# Reading a minibinder interface, one round of mutations at a time

The target, a putative acetyltransferase from Leptospira biflexa: MHIVHGNLIAHEMNRMKSFTFHTAVIDDKPIILQLLKENHLPYEDISDSMLQEYRIAKEKNLIIGCIGIQRDAEFALLRSFCIQNSYRNLGIGKTIYSMLENECKSNGIKELYLLTSTAESFFLKRGFLTIDRTNAPEFLKNSSEFQYVCPTSAFCMKKII

The starting minibinder, 74 residues long: MNSLKFRIRYEKGDLTYTLLYDEESDDAEFKVSKRGDNVFVYRSRLSPEEGVSELFDLFNEFIAKADQKFRRRR

Here is the predicted structure of the unmutated complex.
Amino acid sequence: MHIVHGNLIAHEMNRMKSFTFHTAVIDDKPIILQLLKENHLPYEDISDSMLQEYRIAKEKNLIIGCIGIQRDAEFALLRSFCIQNSYRNLGIGKTIYSMLENECKSNGIKELYLLTSTAESFFLKRGFLTIDRTNAPEFLKNSSEFQYVCPTSAFCMKKII
Amino acid sequence: MNSLKFRIRYEKGDLTYTLLYDEESDDAEFKVSKRGDNVFVYRSRLSPEEGVSELFDLFNEFIAKADQKFRRRR
């Protein structure tokens, strides 16, 4: 075994902080659901097929954040935006959101929507505006998030991309 | 060397975007690769005054610019 300074196991001397952002796979689902549950976000309606619309952030092999969408035509509902507590305020949330937005643009999505009780200021800084729920498109009004998953006091926000 | 290094990696289809930053030398490498082959590489020296969050910001700027160039090549 080759041992570096300190004569410790090489993997414990993590000399590189490595962050990776990619599409969720099915094996990620239990960890994603636990992360959402711990952060008081809806998780019980997430199916295996929805995971291809989810992006995750990892430090090495540890899932530290996620974000997802539900698409209908040129509209998308952004949901499940979550960063593990100890990883907040490092820019990871801004990064995973920016990557998702760029992918949405590339895929022909024109308008992003979301409901949030706690992240309005974050999304205002990303160019979202608060709107009246009655102005949301029908697919969003018919979503489980609008009807009974999110509290009626949550902000409804929109961004044209 | 025992300097801290940062790597940020974003995978999109068969493309991989990477920032590698070496805190000791302040050297940064931004690259796009396709199936392991470098498509675009940009090297610079950085002194990130706001730490790790600035590295993430610069990486996002790189992705946006590179994605625009790839769109135009179509």

The site has two parts. The binder's first strand pairs with the target strand M16 to H22 through backbone hydrogen bonds. Beside it, the binder's helix rests F56, F59 and N60 on a largely nonpolar patch that includes target F19, F21, I92, T95 and M99. Target R15, K17, K94 and E103 supply nearby charges.

All structures and effects on binding here are computed, not measured. Each round mutates the parent, meaning the best design so far.

## Round 1: N2D and S3Y

Q: Would ordering N2D with S3Y give me a better binder than I have now?

A: No, a far worse one is predicted. Both loop residues only graze target R15 in the parent, and the variant cannot be placed reliably on the target. Such light contacts do not explain the drop.

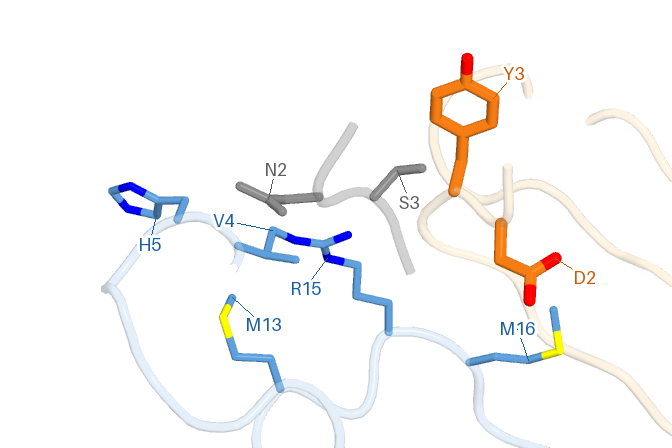
N2D and S3Y overlaid on the parent's pose near target M13, R15 and M16, with old side chains gray, new ones orange and target residues blue. Only one of the repeated predictions is pictured each time, with dashes for its possible hydrogen bonds; only those that persist from model to model count as bonds in the text.

## Round 2: N2E and R7T

Q: If N2E and R7T were made, would you expect a stronger or weaker binder?

A: Much weaker, by prediction. Binder R7 sits in the paired strand, lying against target M16 and S18 and hydrogen bonding to the latter. A short threonine may cover less of that surface, but the variant has no dependable pose, and N2E could also contribute.

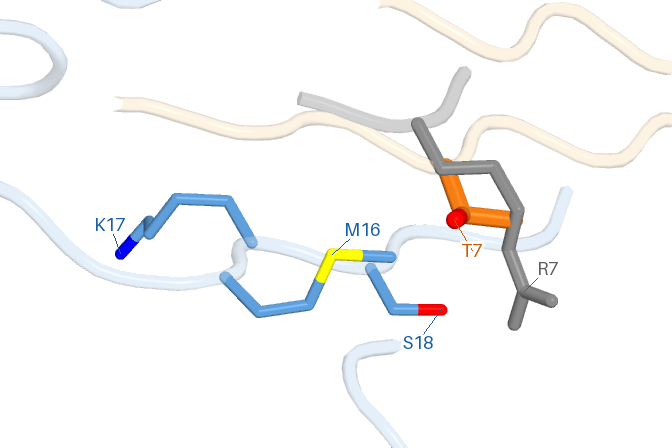
R7T beside target M16, K17 and S18.

## Round 3: R7K and D67E

Q: Would the design bind better or worse after R7K and D67E?

A: Far worse, the modelling suggests. Both mutations preserve charge, although lysine lacks arginine's flat guanidinium group. Binder D67, on the helix, only brushes target S106. With no trustworthy pose for the variant, neither mutation can be singled out.

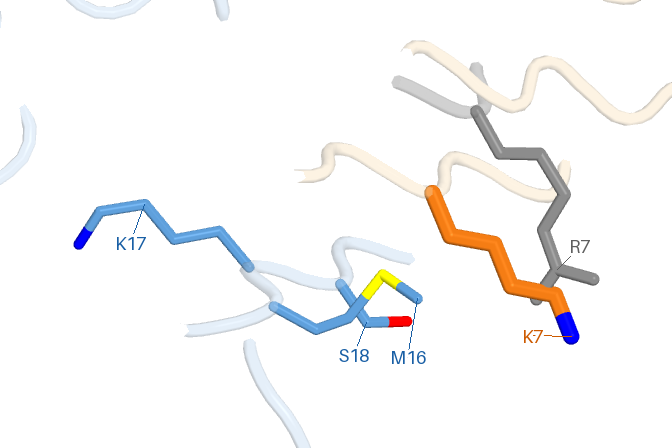
R7K with target M16, K17 and S18.

## Round 4: M1N and N60L

Q: Compare the M1N, N60L variant with the parent: which binds more tightly?

A: The parent, by a wide predicted margin. Binder M1 hardly reaches target R15, while N60 on the helix hydrogen bonds to target T95. Leucine's side chain cannot make that bond, but the variant's placement is uncertain and the cause remains open.

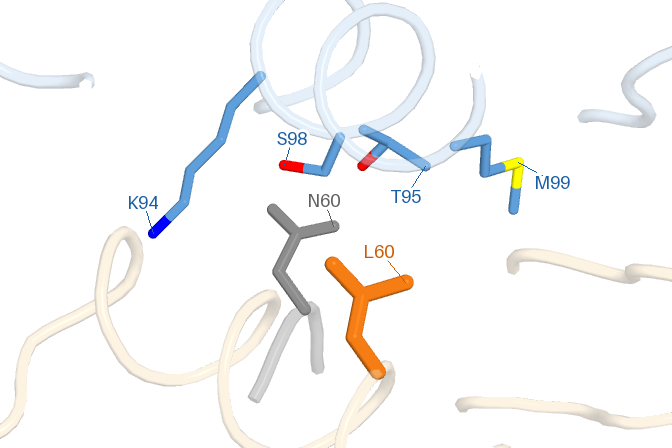
N60L among target K94, T95, S98 and M99.

## Round 5: V52I

Q: Would ordering V52I get me a better binder?

A: No, it is predicted to be much worse. Either side chain at this helix position just skims target L90. Elsewhere, binder K5 loses a backbone hydrogen bond to target R15, and binder N60 gains contact with target S98. The extra methyl group may shift the binder's fit, though these changes hardly explain so large a loss.

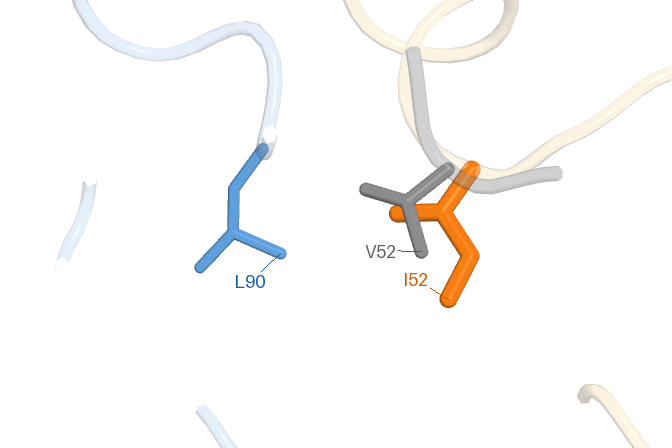
V52I next to target L90.

## Round 6: F6M and Y10K

Q: With F6M and Y10K, would you call the result a stronger or weaker binder?

A: Far weaker in the calculation, with no convincing pose. On the parent's strand, F6 leans on target K17, while Y10 lies against target F21 and M99 and hydrogen bonds to target E103. Lysine could complement that glutamate, but losing one or both aromatic rings probably costs more.

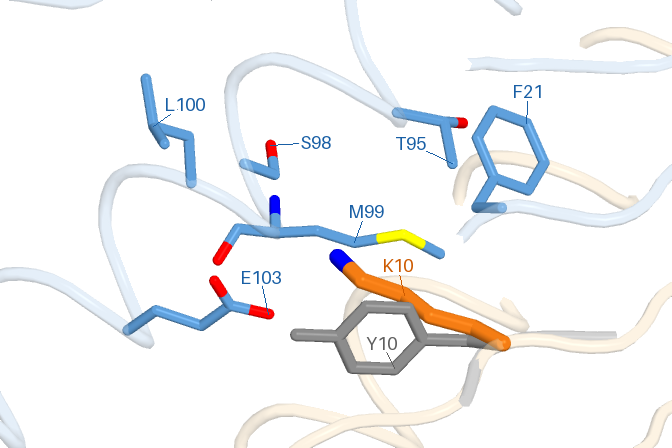
Y10K overlaid on the parent's pose near target F21, M99 and E103.

## Round 7: F56R and I63V

Q: Would binding be better or worse after F56R and I63V?

A: Much worse is the prediction, and no reliable pose emerges. On the binder's helix, F56 nestles among target F19, F21, G91, I92 and T95, whereas I63 scarcely meets target M99. Putting a charged arginine into that nonpolar patch is the likelier cause, though it is not tested alone.

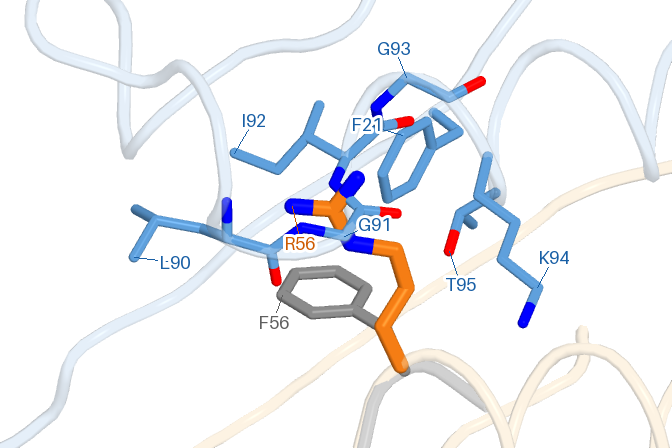
F56R overlaid on the parent's pose near target F21, G91, I92 and T95.

## Round 8: R9K

Q: Which holds the target more tightly, the R9K variant or the parent?

A: Neither; they are modelled as equivalent. Lysine keeps this strand position's backbone bonds to target F19 and F21 and its contact with target T20, so arginine's tip seems dispensable. Binder E11 loses contact with target H22 at no evident cost. The starting design remains the parent.

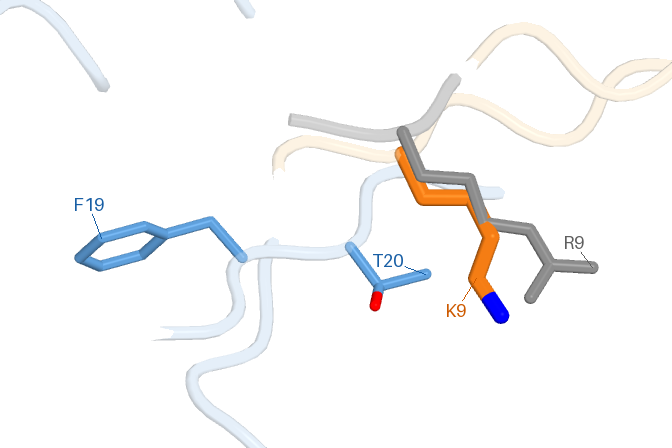
R9K beside target F19 and T20.

## Round 9: L4E

Q: Would ordering L4E give me a better binder than I have now?

A: Yes, a far better one is predicted. Leucine in this binder loop simply rests against target K17. Glutamate keeps that contact and adds a salt bridge to the lysine's positive tip, which probably explains the gain. L4E is carried forward into the new parent.

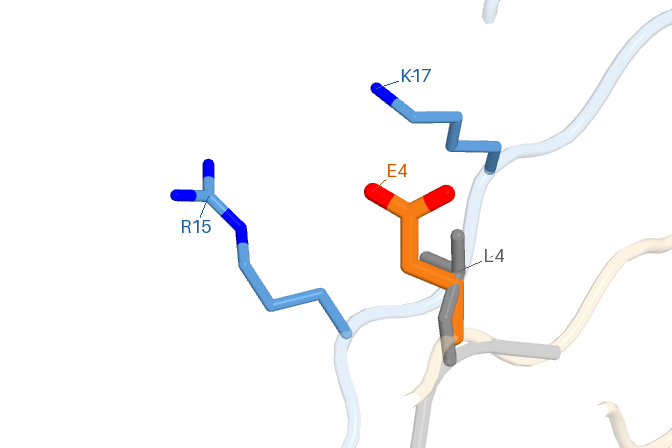
L4E near target R15 and K17.

## Round 10: R7T

Q: If R7T were made alone, would the binder be stronger or weaker?

A: Weaker, as computed. Threonine retains the backbone bonds to target K17 and F19 and a hydrogen bond to target S18, but no longer fits snugly against that serine. It appears too short to cover the neighbouring strand.

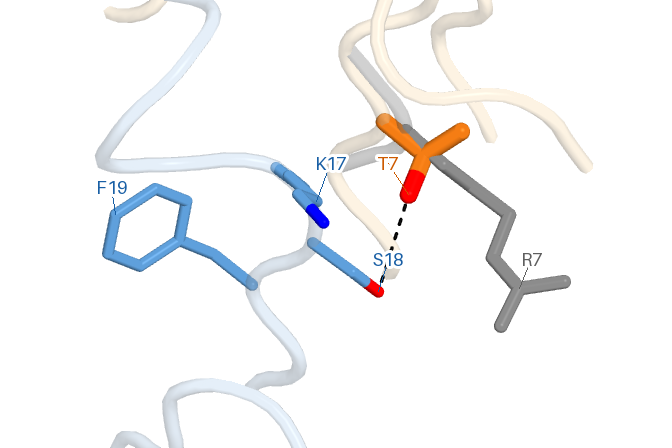
R7T near target K17, S18 and F19, with the parent overlaid on the variant's pose.

## Round 11: R9K and F59Y

Q: Would the design bind better or worse after R9K and F59Y?

A: Worse, according to the prediction. Both positions keep their contacts, and binder E11 again parts from target H22. Since R9K was neutral earlier, suspicion falls on F59Y in the helix, whose added hydroxyl may be poorly accommodated beside nonpolar target M99.

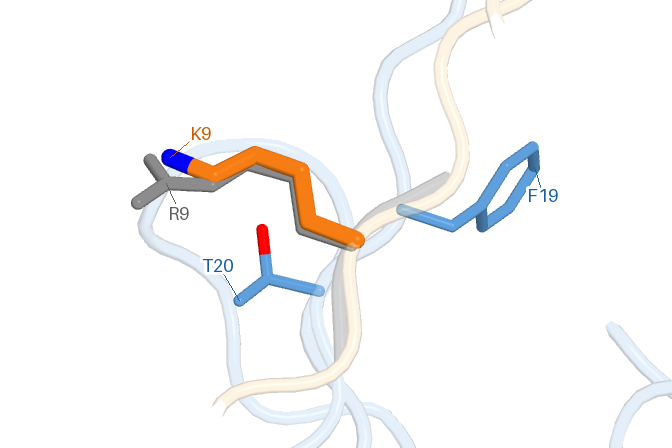
R9K with target F19 and T20.

## Round 12: R7L

Q: Compare the R7L variant with the parent: which binds more tightly?

A: Neither; their predicted binding is alike. Leucine keeps the backbone pairing and lies against target S18, but gives up the hydrogen bond to it. Threonine made the opposite trade, suggesting that surface coverage matters more here than that bond or a positive charge. The parent keeps R7.

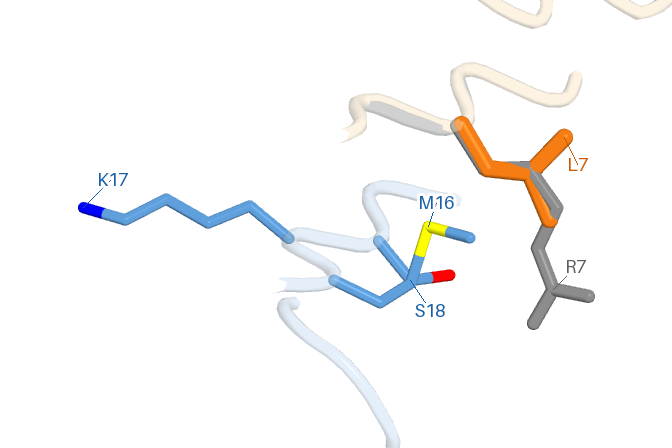
R7L beside target M16, K17 and S18.

## Round 13: R71E

Q: Would ordering R71E get me a better binder?

A: No, an equivalent one is expected. R71, in the binder's tail, only grazes target S106, and glutamate makes no lasting contact. Reversing a charge this peripheral seems to matter little, and the mutation is not kept.

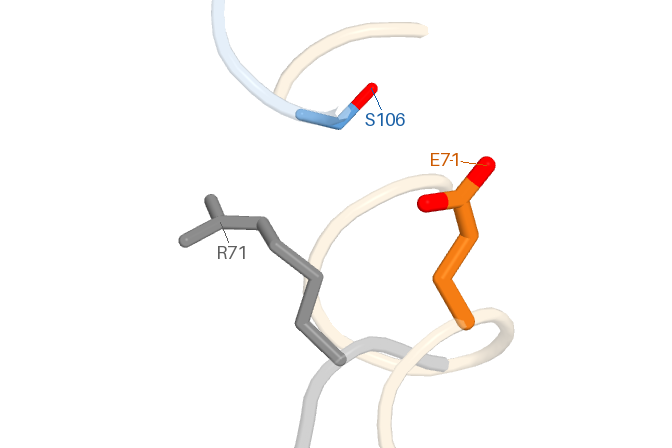
R71E and target S106.

## Round 14: R9K and Y10E

Q: If R9K and Y10E were made, would you expect a stronger or weaker binder?

A: Much weaker, the modelling says. Binder K9 keeps the old contacts, but E10 retains only target M99, losing target F21 and the hydrogen bond to target E103. Y10E is the probable cause, since it removes a ring and brings two negative charges near each other. A new contact between binder F56 and target L90 does not compensate.

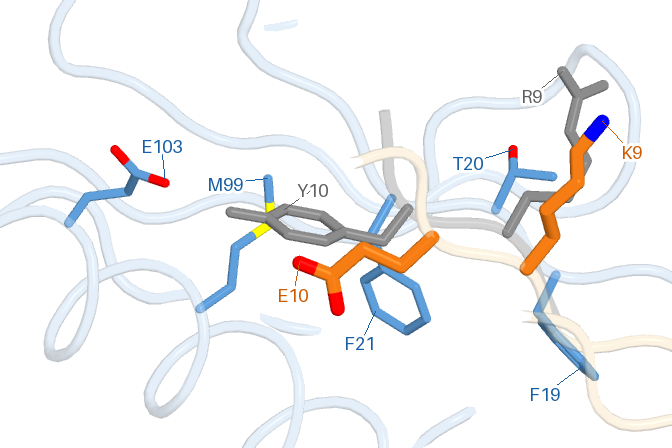
R9K and Y10E with target F19, T20, F21, M99 and E103.

## Round 15: S3Y and S53T

Q: Would binding be better or worse after S3Y and S53T?

A: Worse, by prediction. In this parent, S3 hydrogen bonds to target N14; tyrosine loses that bond and merely brushes target R15. On the binder's helix, S53T gives up faint contacts with target L90 and G91. Added bulk at either position could be responsible.

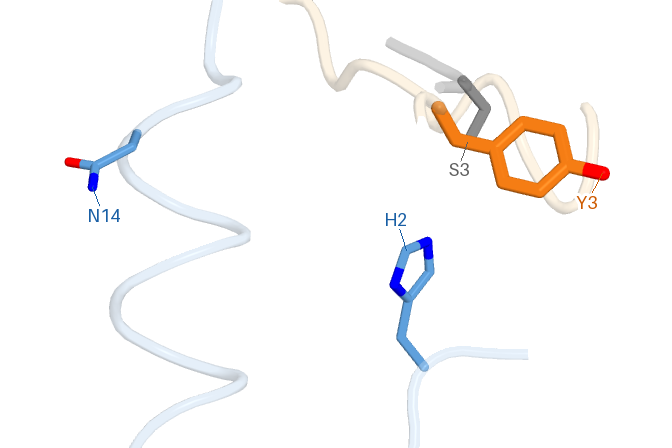
S3Y near target H2 and N14.

## Round 16: S3G and R9K

Q: Which binds more tightly, the S3G, R9K variant or the parent?

A: Neither; they are computed to be comparable, so the parent stays. Binder K9 preserves its strand contacts, while glycine drops the hydrogen bond to target N14. Losing that bond is therefore unlikely to explain the previous round by itself.

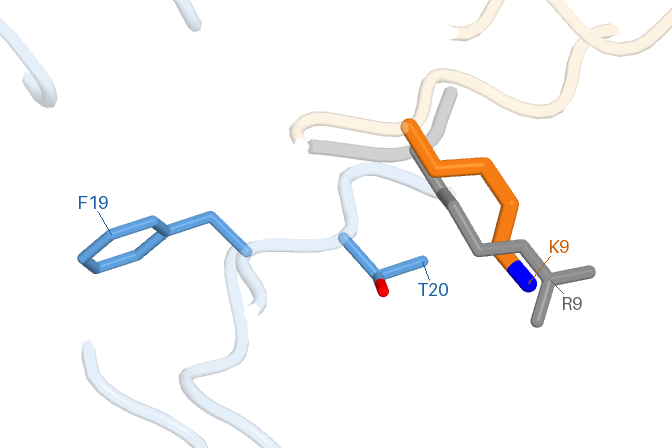
R9K alongside target F19 and T20.

## Round 17: F6W and R9K

Q: Would ordering F6W with R9K give me a better binder?

A: No, the prediction is an equivalent one. Tryptophan reaches target F19 as well as K17, and binder K9 keeps the usual contacts. Binder R7 gains contact with target M16, while binder E11 loses target H22. A larger ring seems to fit at position 6 without net benefit, and neither mutation is kept.

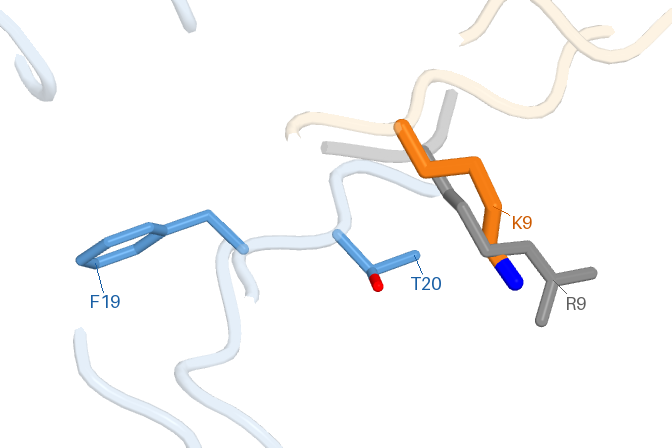
R9K next to target F19 and T20.

## Round 18: F6Y and N60L

Q: With F6Y and N60L, would you call the result a stronger or weaker binder?

A: Stronger, as modelled. Binder Y6 rests on target K17 as phenylalanine did. Binder L60 gives up the hydrogen bond to target T95 but spreads across target T95, S98 and M99. That broader nonpolar contact is a plausible source of the gain, although neither mutation is isolated. N60L fared badly alongside M1N in the starting design, so its context may matter. F6Y and N60L both join the parent.

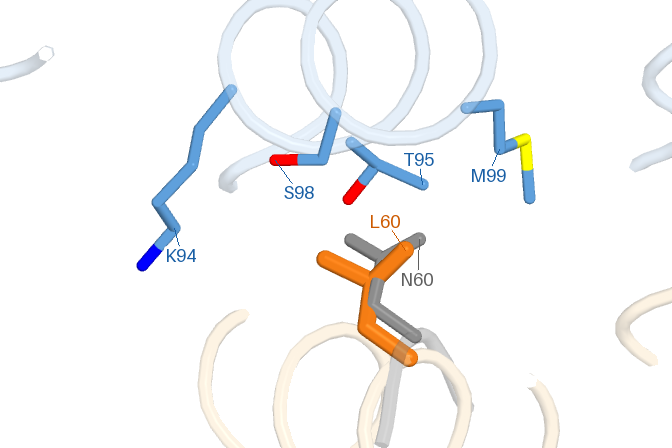
N60L with target K94, T95, S98 and M99.

## Round 19: K5N and F59W

Q: Would the design bind better or worse after K5N and F59W?

A: Far worse, the calculation indicates. On the binder's strand, N5 adds a backbone bond to target R15, and on its helix, W59 reaches target F21 and T95 as well as M99. Binder E11 and R71 gain contacts with target T20 and S106 respectively, while binder K12 loses target E103. These changes, mostly gains, do not explain the drop. Tryptophan may crowd the interface, but K5N could also be responsible.

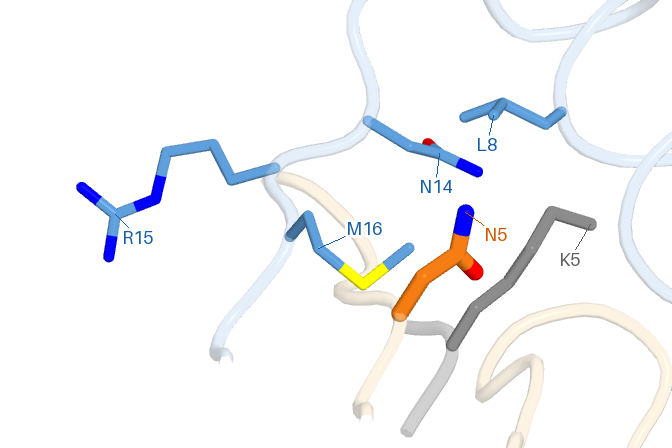
K5N near target N14, R15 and M16.

## The resulting design

The best design carries L4E, F6Y and N60L. It has a confidently modelled interface and is predicted to bind far better than the start.

Its sequence: MNSEKYRIRYEKGDLTYTLLYDEESDDAEFKVSKRGDNVFVYRSRLSPEEGVSELFDLFLEFIAKADQKFRRRR

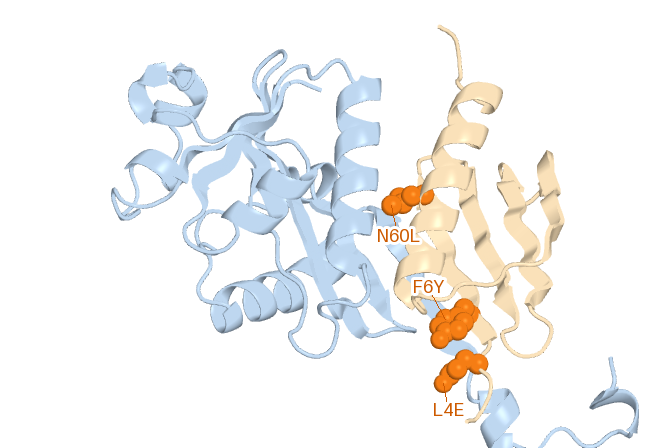
The whole final complex, with the target pale blue, the binder pale orange and the side chains from L4E, F6Y and N60L as orange spheres.

## What this target wants from a binder

The predictions favor a strand whose positions 5, 7, 9 and 11 pair with the backbone of target K17, F19 and F21. Along the binder's strand, position 6 accepts phenylalanine, tyrosine or tryptophan, 7 takes arginine or leucine, and 9 takes arginine or lysine. Tyrosine suits position 10, offering a ring to target F21 and M99 and a hydrogen bond to target E103. Glutamate at binder position 4, near target K17, gives the clearest single gain, although its salt bridge is not evident in the final model.

On the binder's helix, the favored arrangement has phenylalanines at 56 and 59 over the nonpolar patch, leucine at 60 (in company with E4 and Y6), and aspartate at 57 paired with target K94.

The predictions argue against threonine at binder position 7 and isoleucine at 52. Less directly, from paired mutations, they discourage charged side chains at 10 or 56, tyrosine at 3, and rings larger than phenylalanine's at 59.